User: The target is large ribosomal subunit protein bL21 from a Peregrinibacteria bacterium, and the binder is an antibody Fv. Where do they meet?

Target: MIEFAGLKFKEFIMYAIIEDGAHQYKIEKGEILCLESKDIEEGKKFEIKQVLLVMDDKKTEIGAPFVSYTVELKVLRHFRGDKLRIFKKKAKKRYERVQGHRQNYTEVEVLSIKASK

Starting design: VH: DVQLQESGPSLVKPSQTLSLTCSVTGDSLSLDLWSWIRKFPGNRLEYMGFVILEDFTMYNPSLKSRISITRDTSKNQYYLDLNSVTTEDTATYYCANINYGYWGQGTLVTVSA VL: DIVLTQSPATLSVTPGNSVSLSCRASQSVGSSLHWYQQKSHESPRLLIKYASTLQSGIPSRFSGSGSGTDFTLSINSVETEDFGMYFCQQSYNFPLTFGGGTKLEIK

A model of the two together, with the target as the first chain:
Amino acid sequence: MIEFAGLKFKEFIMYAIIEDGAHQYKIEKGEILCLESKDIEEGKKFEIKQVLLVMDDKKTEIGAPFVSYTVELKVLRHFRGDKLRIFKKKAKKRYERVQGHRQNYTEVEVLSIKASK
Amino acid sequence: DVQLQESGPSLVKPSQTLSLTCSVTGDSLSLDLWSWIRKFPGNRLEYMGFVILEDFTMYNPSLKSRISITRDTSKNQYYLDLNSVTTEDTATYYCANINYGYWGQGTLVTVSA
Amino acid sequence: DIVLTQSPATLSVTPGNSVSLSCRASQSVGSSLHWYQQKSHESPRLLIKYASTLQSGIPSRFSGSGSGTDFTLSINSVETEDFGMYFCQQSYNFPLTFGGGTKLEIK
């Protein structure tokens, strides 16, 4: 009883839809995703409270505008799109081409999605 | 300052597809949930479903595969398609941003032979 | 689906008197219960979010209370502009559902 009573059937992996900047993301615990750049040191944690929706196998709660949930994330690394791989010397075939804009990104891990209390 | 406006036919024949457009001004469709809701004769309201960025949608199970909600962010419009309509689909249709309680004025759609 | 039962279906009142409208949920919705007013030929107007949060531009004679399964919308000193339909709506679980409404009419 004690060990099995303490192992209540936890809800299955829940997911959420969050807003961050001009973007929305469908996320779940343990997921790794890229957000627009954050000024937060690698290895540090931060929270997002702009959570539009949370869902598990039993319910889907909709915010008006946000549900009372908090998403905790951990910064894994910062990087710049498509230009982070440039190591070529200009001595190869020299030409200049203005391509689209490189974006600064922050890779994060979703640590938890939990009610705000 | 956000305004929603429904447009589309007021009369649809049974077995056809009901297609409506919601035009949004004063806000961008790139965020939030954008909904369709209908009000039947007798004042019963039914939440039909929503669309969000990245083609994520949820539909009322009562409508099953008959419903499709899509969007075009370049036009700041989103759409309702309801297939295989019957006279029981006669209702006033609203587009809405339910997160903030913004509703269009509604459009009456009658399904009749 | 979460069923919201509103009572009474019709409420007749003399302007100046106060009324209370009931919404009962078939299961707990926490505080995720909202109130709308809809007058004839108009779109719904949001009055109260999350059981008790009065929306901007809504007169202070409106107030809401309750949590879980039992919710009340109160209108102190009803004015003639208040007559119309009132709906509760829950956002605790999809699909979102509405109550059957209470018609507030002049006595």
């Amino acid at each position: 009883m004690i060990e099995f009573a303490g192992l209540k059937f936890k809800e299955f992996i829940m997911y959420a839809i969050i807003e961050d900047g001009a973007h929305q993301y469908k996320i779940e615990k343990g997921e790794i995703l890229c957000l627009e750049s954050k000024d937060i040191e690698e290895g540090k944690k931060f929270e997002i409270k702009q959570v539009l929706l949370v869902m598990d196998d039993k319910k889907t709660e909709i915010g008006a505008p946000f549900v009372s949930y908090t998403v905790e994330l951990k910064v894994l690394r910062h990087f710049r799109g498509d230009k982070l791989r440039i190591f070529k010397k200009k001595a190869k075939k020299r030409y200049e081409r203005v391509q689209g804009h490189r974006q600064n990104y922050t890779e994060v891990e979703v640590l938890s999605i939990k009610a705000s209390k | 300052d956000v305004q929603l406006q429904e447009s589309g036919p007021s009369l649809v024949k049974p077995s056809q597809t009901l297609s409506l457009t919601c035009s949004v001004t004063g806000d961008s469709l790139s965020l939030d949930l954008w909904s369709w809701i209908r009000k039947f004769p007798g004042n019963r309201l039914e939440y039909m479903g929503f669309v969000i960025l990245e083609d994520f949608t949820m539909y009322n199970p009562s409508l099953k595969s008959r419903i499709s909600i899509t969007r075009d962010t370049s036009k700041n419009q989103y759409y309702l398609d309801l297939n295989s309509v019957t006279t029981e689909d006669t209702a006033t249709y609203y587009c809405a941003n339910i997160n903030y309680g913004y509703w269009g004025q509604g459009t009456l759609v009658t399904v009749s032979a | 689906d979460i069923v919201l039962t509103q009572s009474p279906a019709t409420l007749s009142v003399t302007p100046g008197n106060s009324v209370s409208l009931s919404c009962r949920a078939s299961q707990s919705v926490g505080s995720s219960l909202h109130w709308y007013q809809q007058k004839s030929h108009e779109s719904p107007r949001l009055l109260i979010k999350y059981a008790s949060t009065l929306q901007s531009g809504i007169p202070s004679r409106f107030s809401g209370s309750g949590s879980g399964t039992d919710f009340t919308l109160s209108i102190n000193s009803v004015e003639t502009e208040d007559f119309g339909m009132y709906f509760c709506q829950q956002s605790y679980n999809f699909p979102l559902t509405f109550g059957g409404g209470t018609k507030l009419e002049i006595k």

Advisor: The site spans target strands and loops around Tyr15 to Lys26 and Leu52 to Val67. Numbering is sequential within each chain, including VH and VL. All structures and binding effects here are predictions, not experimental findings. Each design builds on and is compared with the best so far, called the reference.

User: Is VL Asn93→His predicted to bind more strongly?

Advisor: No, it appears to bind more weakly. Both side chains rest against target Lys59, but histidine hydrogen-bonds to the backbone of Lys58 instead of Thr60, suggesting that Thr60 is the better partner for CDR-L3.

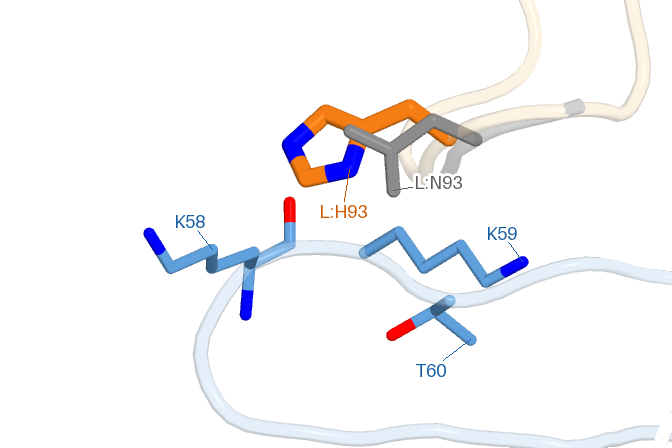
VL Asn93→His, with the old side chain gray, the new one orange, and target Lys58, Lys59 and Thr60 blue. Dashes in these pictures mark polar contacts in a single prediction; the text follows the consensus of the predictions, so the two can differ.

User: Is VH Leu53→Glu/VL Tyr92→Ile enhancing, neutral or detrimental?

Advisor: Neutral in the prediction, so the reference stays. VH position 53 trades a backbone hydrogen bond with target Gln24 for a bond to His23. VL position 92 gives up its bond to target Lys59 and leans on Glu61. Gains and losses may cancel.

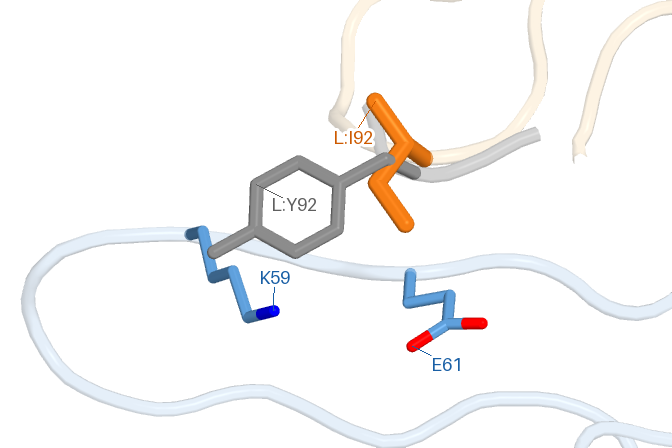
VL Tyr92→Ile with target Lys59 and Glu61.

User: True or false: VH Phe56→Val would outperform the reference.

Advisor: False, it is predicted to fall far behind. In CDR-H2, phenylalanine covers target Tyr15, Ile17 and Lys26. Valine may be too short to do so, though there is no reliable modelled complex to inspect.

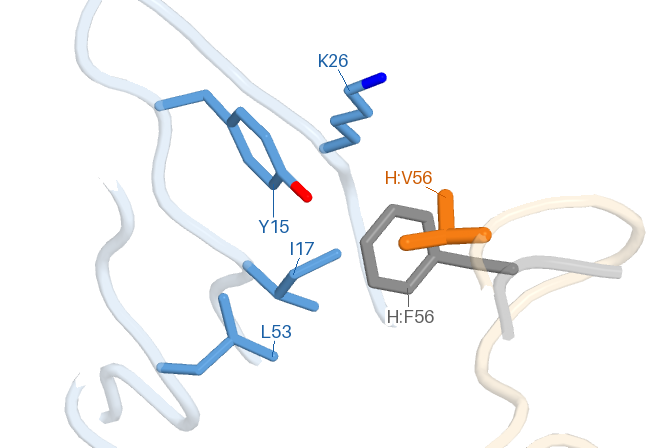
VH Phe56→Val with target Tyr15, Ile17, Lys26 and Leu53.

User: Does VH Phe56→Arg strengthen predicted binding?

Advisor: No, it appears to weaken it. Arginine loses target Tyr15 and Ile17 and sets its positive charge beside Lys26, which probably repels it.

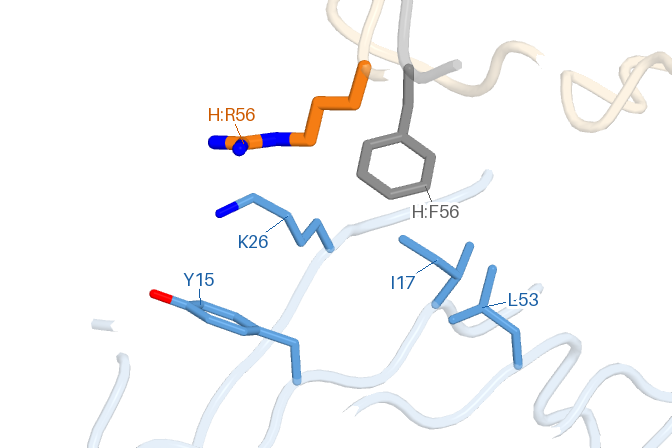
VH Phe56→Arg with target Tyr15, Ile17, Lys26 and Leu53.

User: How would you classify VH Leu33→Arg/Phe56→Ala?

Advisor: Strongly detrimental to predicted binding, with no dependable structure. VH Leu33 grazes target Leu52, Leu53 and Ile62, an oily setting for a charge, while alanine removes the aromatic ring. Either change could be responsible.

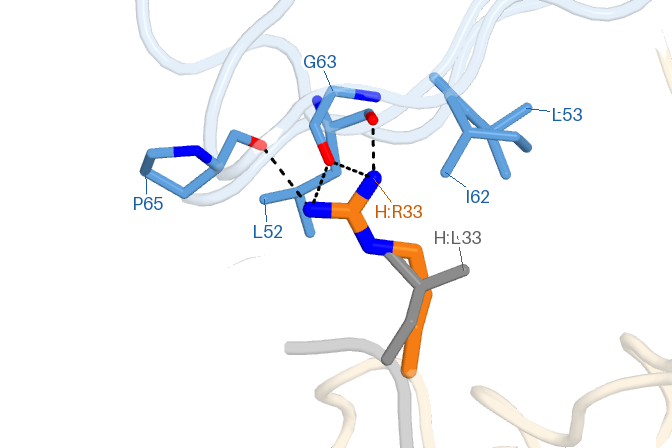
VH Leu33→Arg with target Leu52, Leu53 and Ile62.

User: True or false: VL Tyr50→Asp would beat the reference.

Advisor: False, it is expected to underperform. This CDR-L2 tyrosine lies against target Ala64 and hydrogen-bonds to the backbone of Ala64 and Phe66. The shorter aspartate makes neither bond and only brushes Ala64.

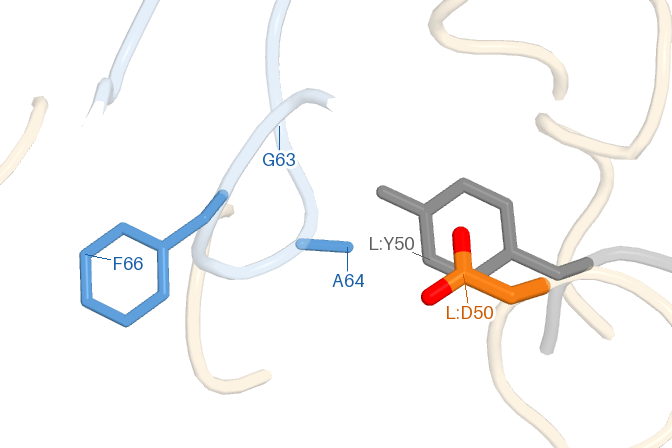
VL Tyr50→Asp with target Gly63, Ala64 and Phe66.

User: Is VH Gly101→Ala/VL Asn93→Asp predicted to bind more strongly?

Advisor: Yes, it appears to, and it becomes the reference. Aspartate keeps the bond to the target's Thr60 backbone, and its negative charge may suit neighbouring Lys59. VH Ala101 makes no lasting contact, but nearby VH Asn99 gains packing and a hydrogen bond with target Leu52. Neither mutation can take sole credit.

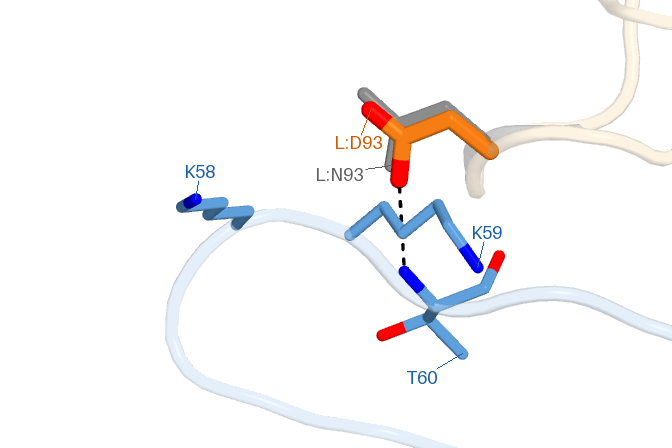
VL Asn93→Asp with target Lys58, Lys59 and Thr60, the old binder overlaid on the new pose.

User: Classify VL His34→Met/Asp93→Leu: enhancing, neutral or detrimental?

Advisor: Detrimental, by a large computed margin. Methionine settles against target Ala64, but leucine's side chain cannot hydrogen-bond to target Thr60. That loss echoes histidine at this position, although methionine may share the blame.

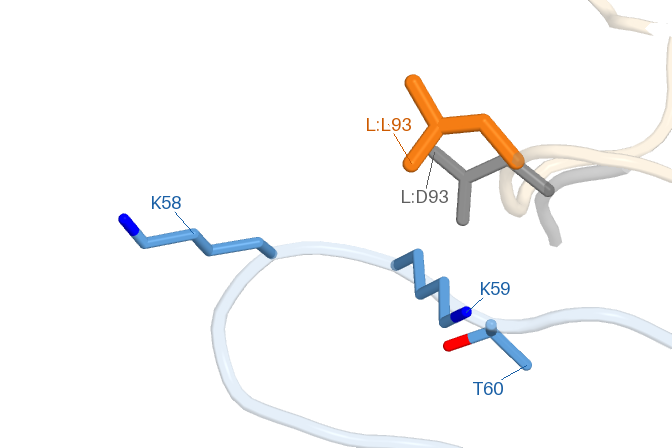
VL Asp93→Leu with target Lys58, Lys59 and Thr60.

User: True or false: VH Phe56→Gln/VL Tyr50→Phe would outperform the reference.

Advisor: False, it is predicted to do much worse. Glutamine bonds to target Lys26 but loses Ile17. VL Phe50 lies along target Gly63, Ala64 and Phe66 but lacks the hydroxyl for tyrosine's hydrogen bonds. The new contacts apparently cannot replace the old.

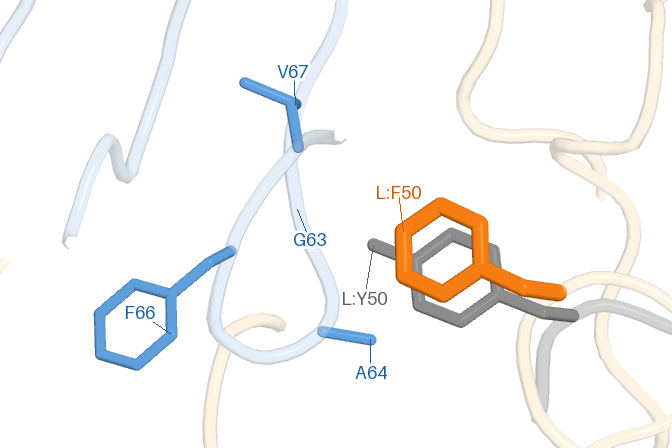
VL Tyr50→Phe with target Gly63, Ala64, Phe66 and Val67.

User: Is tighter binding expected from VL Tyr50→Asp/Ser91→Gly?

Advisor: No, modelled binding is weaker. Aspartate again forfeits the bonds to target Ala64 and Phe66. Glycine keeps the backbone pairing with target Ile62 but loses serine's additional hydrogen bond there.

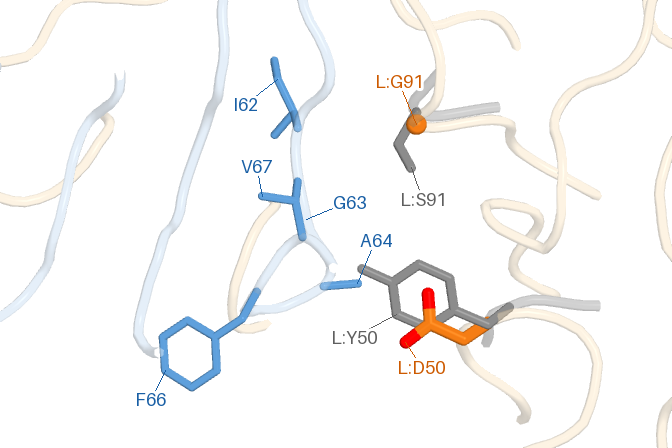
VL Tyr50→Asp/Ser91→Gly with target Ile62, Ala64 and Phe66.

User: How does VH Asp27→Glu/Phe50→Trp rate?

Advisor: As severely detrimental in the prediction, with no trustworthy placement on the target. VH Asp27 has no stable contact, whereas VH Phe50 sits against target Leu53. Tryptophan might crowd that spot, but its effect is not isolated.

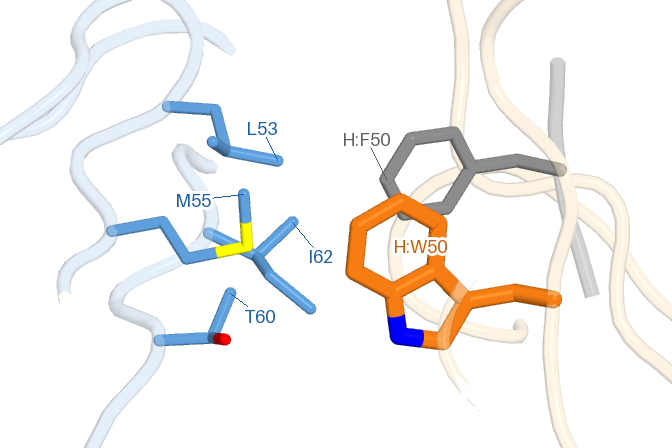
VH Phe50→Trp with target Leu53, Met55, Thr60 and Ile62.

User: True or false: VH Leu31→Phe would beat the reference.

Advisor: False, it is expected to underperform. Leucine only skims target Gln24, while phenylalanine meets Ala22 and bonds to Gln24 through its backbone. VH Ser30 loses its own bond to that glutamine, but the contacts do not clearly explain the decline.

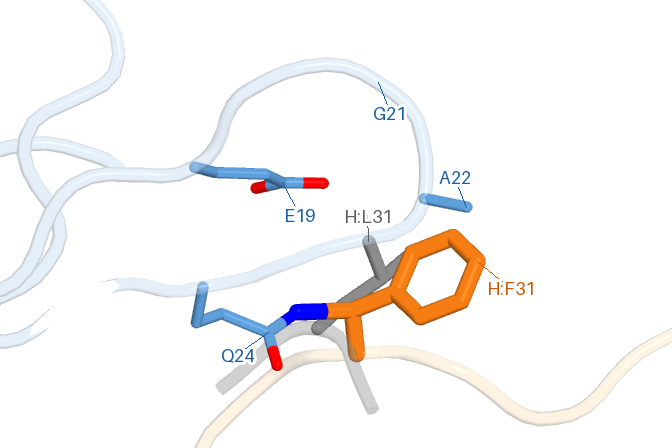
VH Leu31→Phe with target Glu19, Gly21, Ala22 and Gln24.

User: Is VH Trp34→Ser predicted to bind more strongly?

Advisor: Yes, it appears stronger and becomes the reference. Neither residue steadily touches the target, but VH Leu33 and VL Ser91 now both press against target Ile62. The effect seems indirect, perhaps because removing bulk lets nearby loops settle.

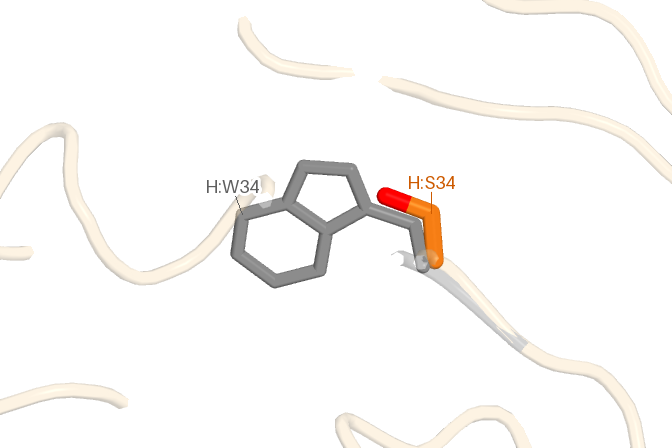
VH Trp34→Ser, with no target residue near enough to draw.

User: Is VH Asp32→Gly/Tyr100→Arg enhancing, neutral or detrimental?

Advisor: Enhancing, as modelled, and both mutations carry forward. Glycine gives up a hydrogen bond to target Gln24 but removes a negative charge near Glu19. In CDR-H3, arginine replaces tyrosine's hydrogen bond to target Glu19 with a salt bridge and stays against Pro65. Better charge matching from either or both plausibly explains the gain.

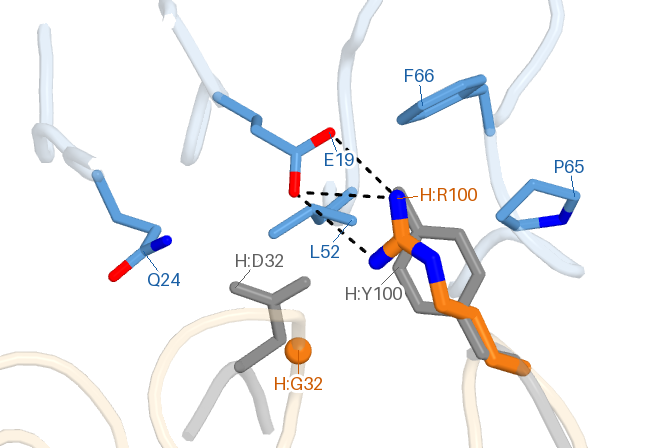
VH Asp32→Gly/Tyr100→Arg with target Glu19, Gln24, Leu52 and Pro65.

User: True or false: VH Asn99→Lys/VL Ser32→Met would outperform the reference.

Advisor: False, predicted binding is far weaker. Lysine loses asparagine's bonds to the target backbone at Leu52, Gly63 and Pro65, and merely takes over the Glu19 salt bridge from VH Arg100. Methionine also drops serine's bond to target Glu61.

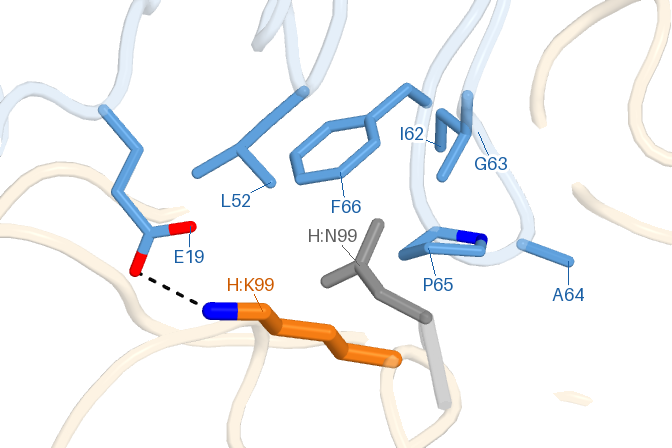
VH Asn99→Lys with target Glu19, Leu52, Gly63 and Pro65.

User: Does VH Gly32→Pro/Leu33→Pro improve predicted binding?

Advisor: No, it appears weaker. Neither proline holds a target contact, so leucine's packing against target Leu53 and Ile62 disappears. Consecutive prolines may also distort CDR-H1.

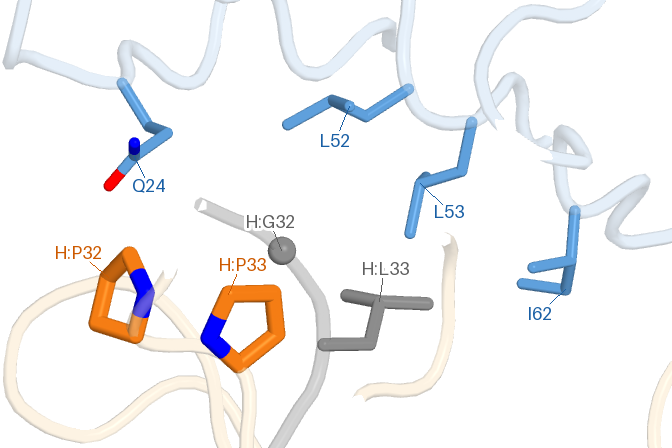
VH Gly32→Pro/Leu33→Pro with target Gln24, Leu52, Leu53 and Ile62.

User: Which design is best overall?

Advisor: The one carrying VH Asp32→Gly/Trp34→Ser/Tyr100→Arg/Gly101→Ala and VL Asn93→Asp. It is predicted to bind far better than the start, with a confidently modelled interface.

Final design: VH: DVQLQESGPSLVKPSQTLSLTCSVTGDSLSLGLSSWIRKFPGNRLEYMGFVILEDFTMYNPSLKSRISITRDTSKNQYYLDLNSVTTEDTATYYCANINRAYWGQGTLVTVSA VL: DIVLTQSPATLSVTPGNSVSLSCRASQSVGSSLHWYQQKSHESPRLLIKYASTLQSGIPSRFSGSGSGTDFTLSINSVETEDFGMYFCQQSYDFPLTFGGGTKLEIK

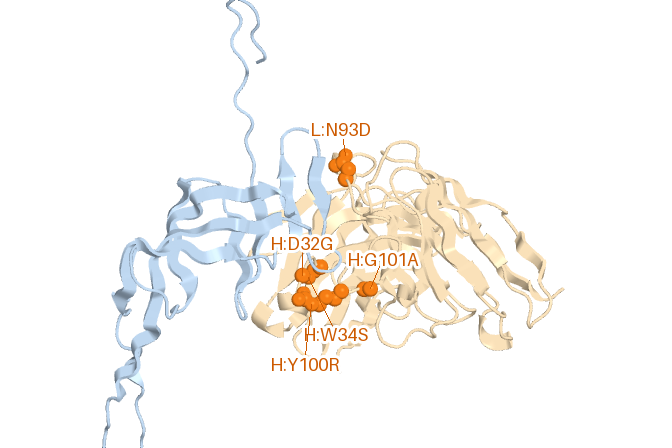
The final complex, with the target pale blue, the binder pale orange and side chains that differ from the start as orange spheres.

User: What does this target want from a binder?

Advisor: The predictions favor hydrogen bonds to its exposed backbone: VL Tyr50 to Ala64 and Phe66, VL Ser91 to Ile62, VL Asp93 and the VL Phe94 backbone to Thr60, and VH Asn99 to Leu52, Gly63 and Pro65. They also favor hydrophobic cover, with aromatic VH Phe56 over target Tyr15 and Ile17, VH Leu33 and Phe50 on target Leu53, and VL Leu96 on target Ile62.

Judging from paired mutations, charges should complement the target, with VH Arg100 and an uncharged VH position 32 near Glu19, and VL Asp93 near Lys59. Behind the interface, small serine is preferred to tryptophan at VH position 34. The predictions disfavor replacing the VH Phe56 ring with small or polar side chains, putting prolines at VH positions 32 and 33 together, and trading bonds to the target backbone for extra packing.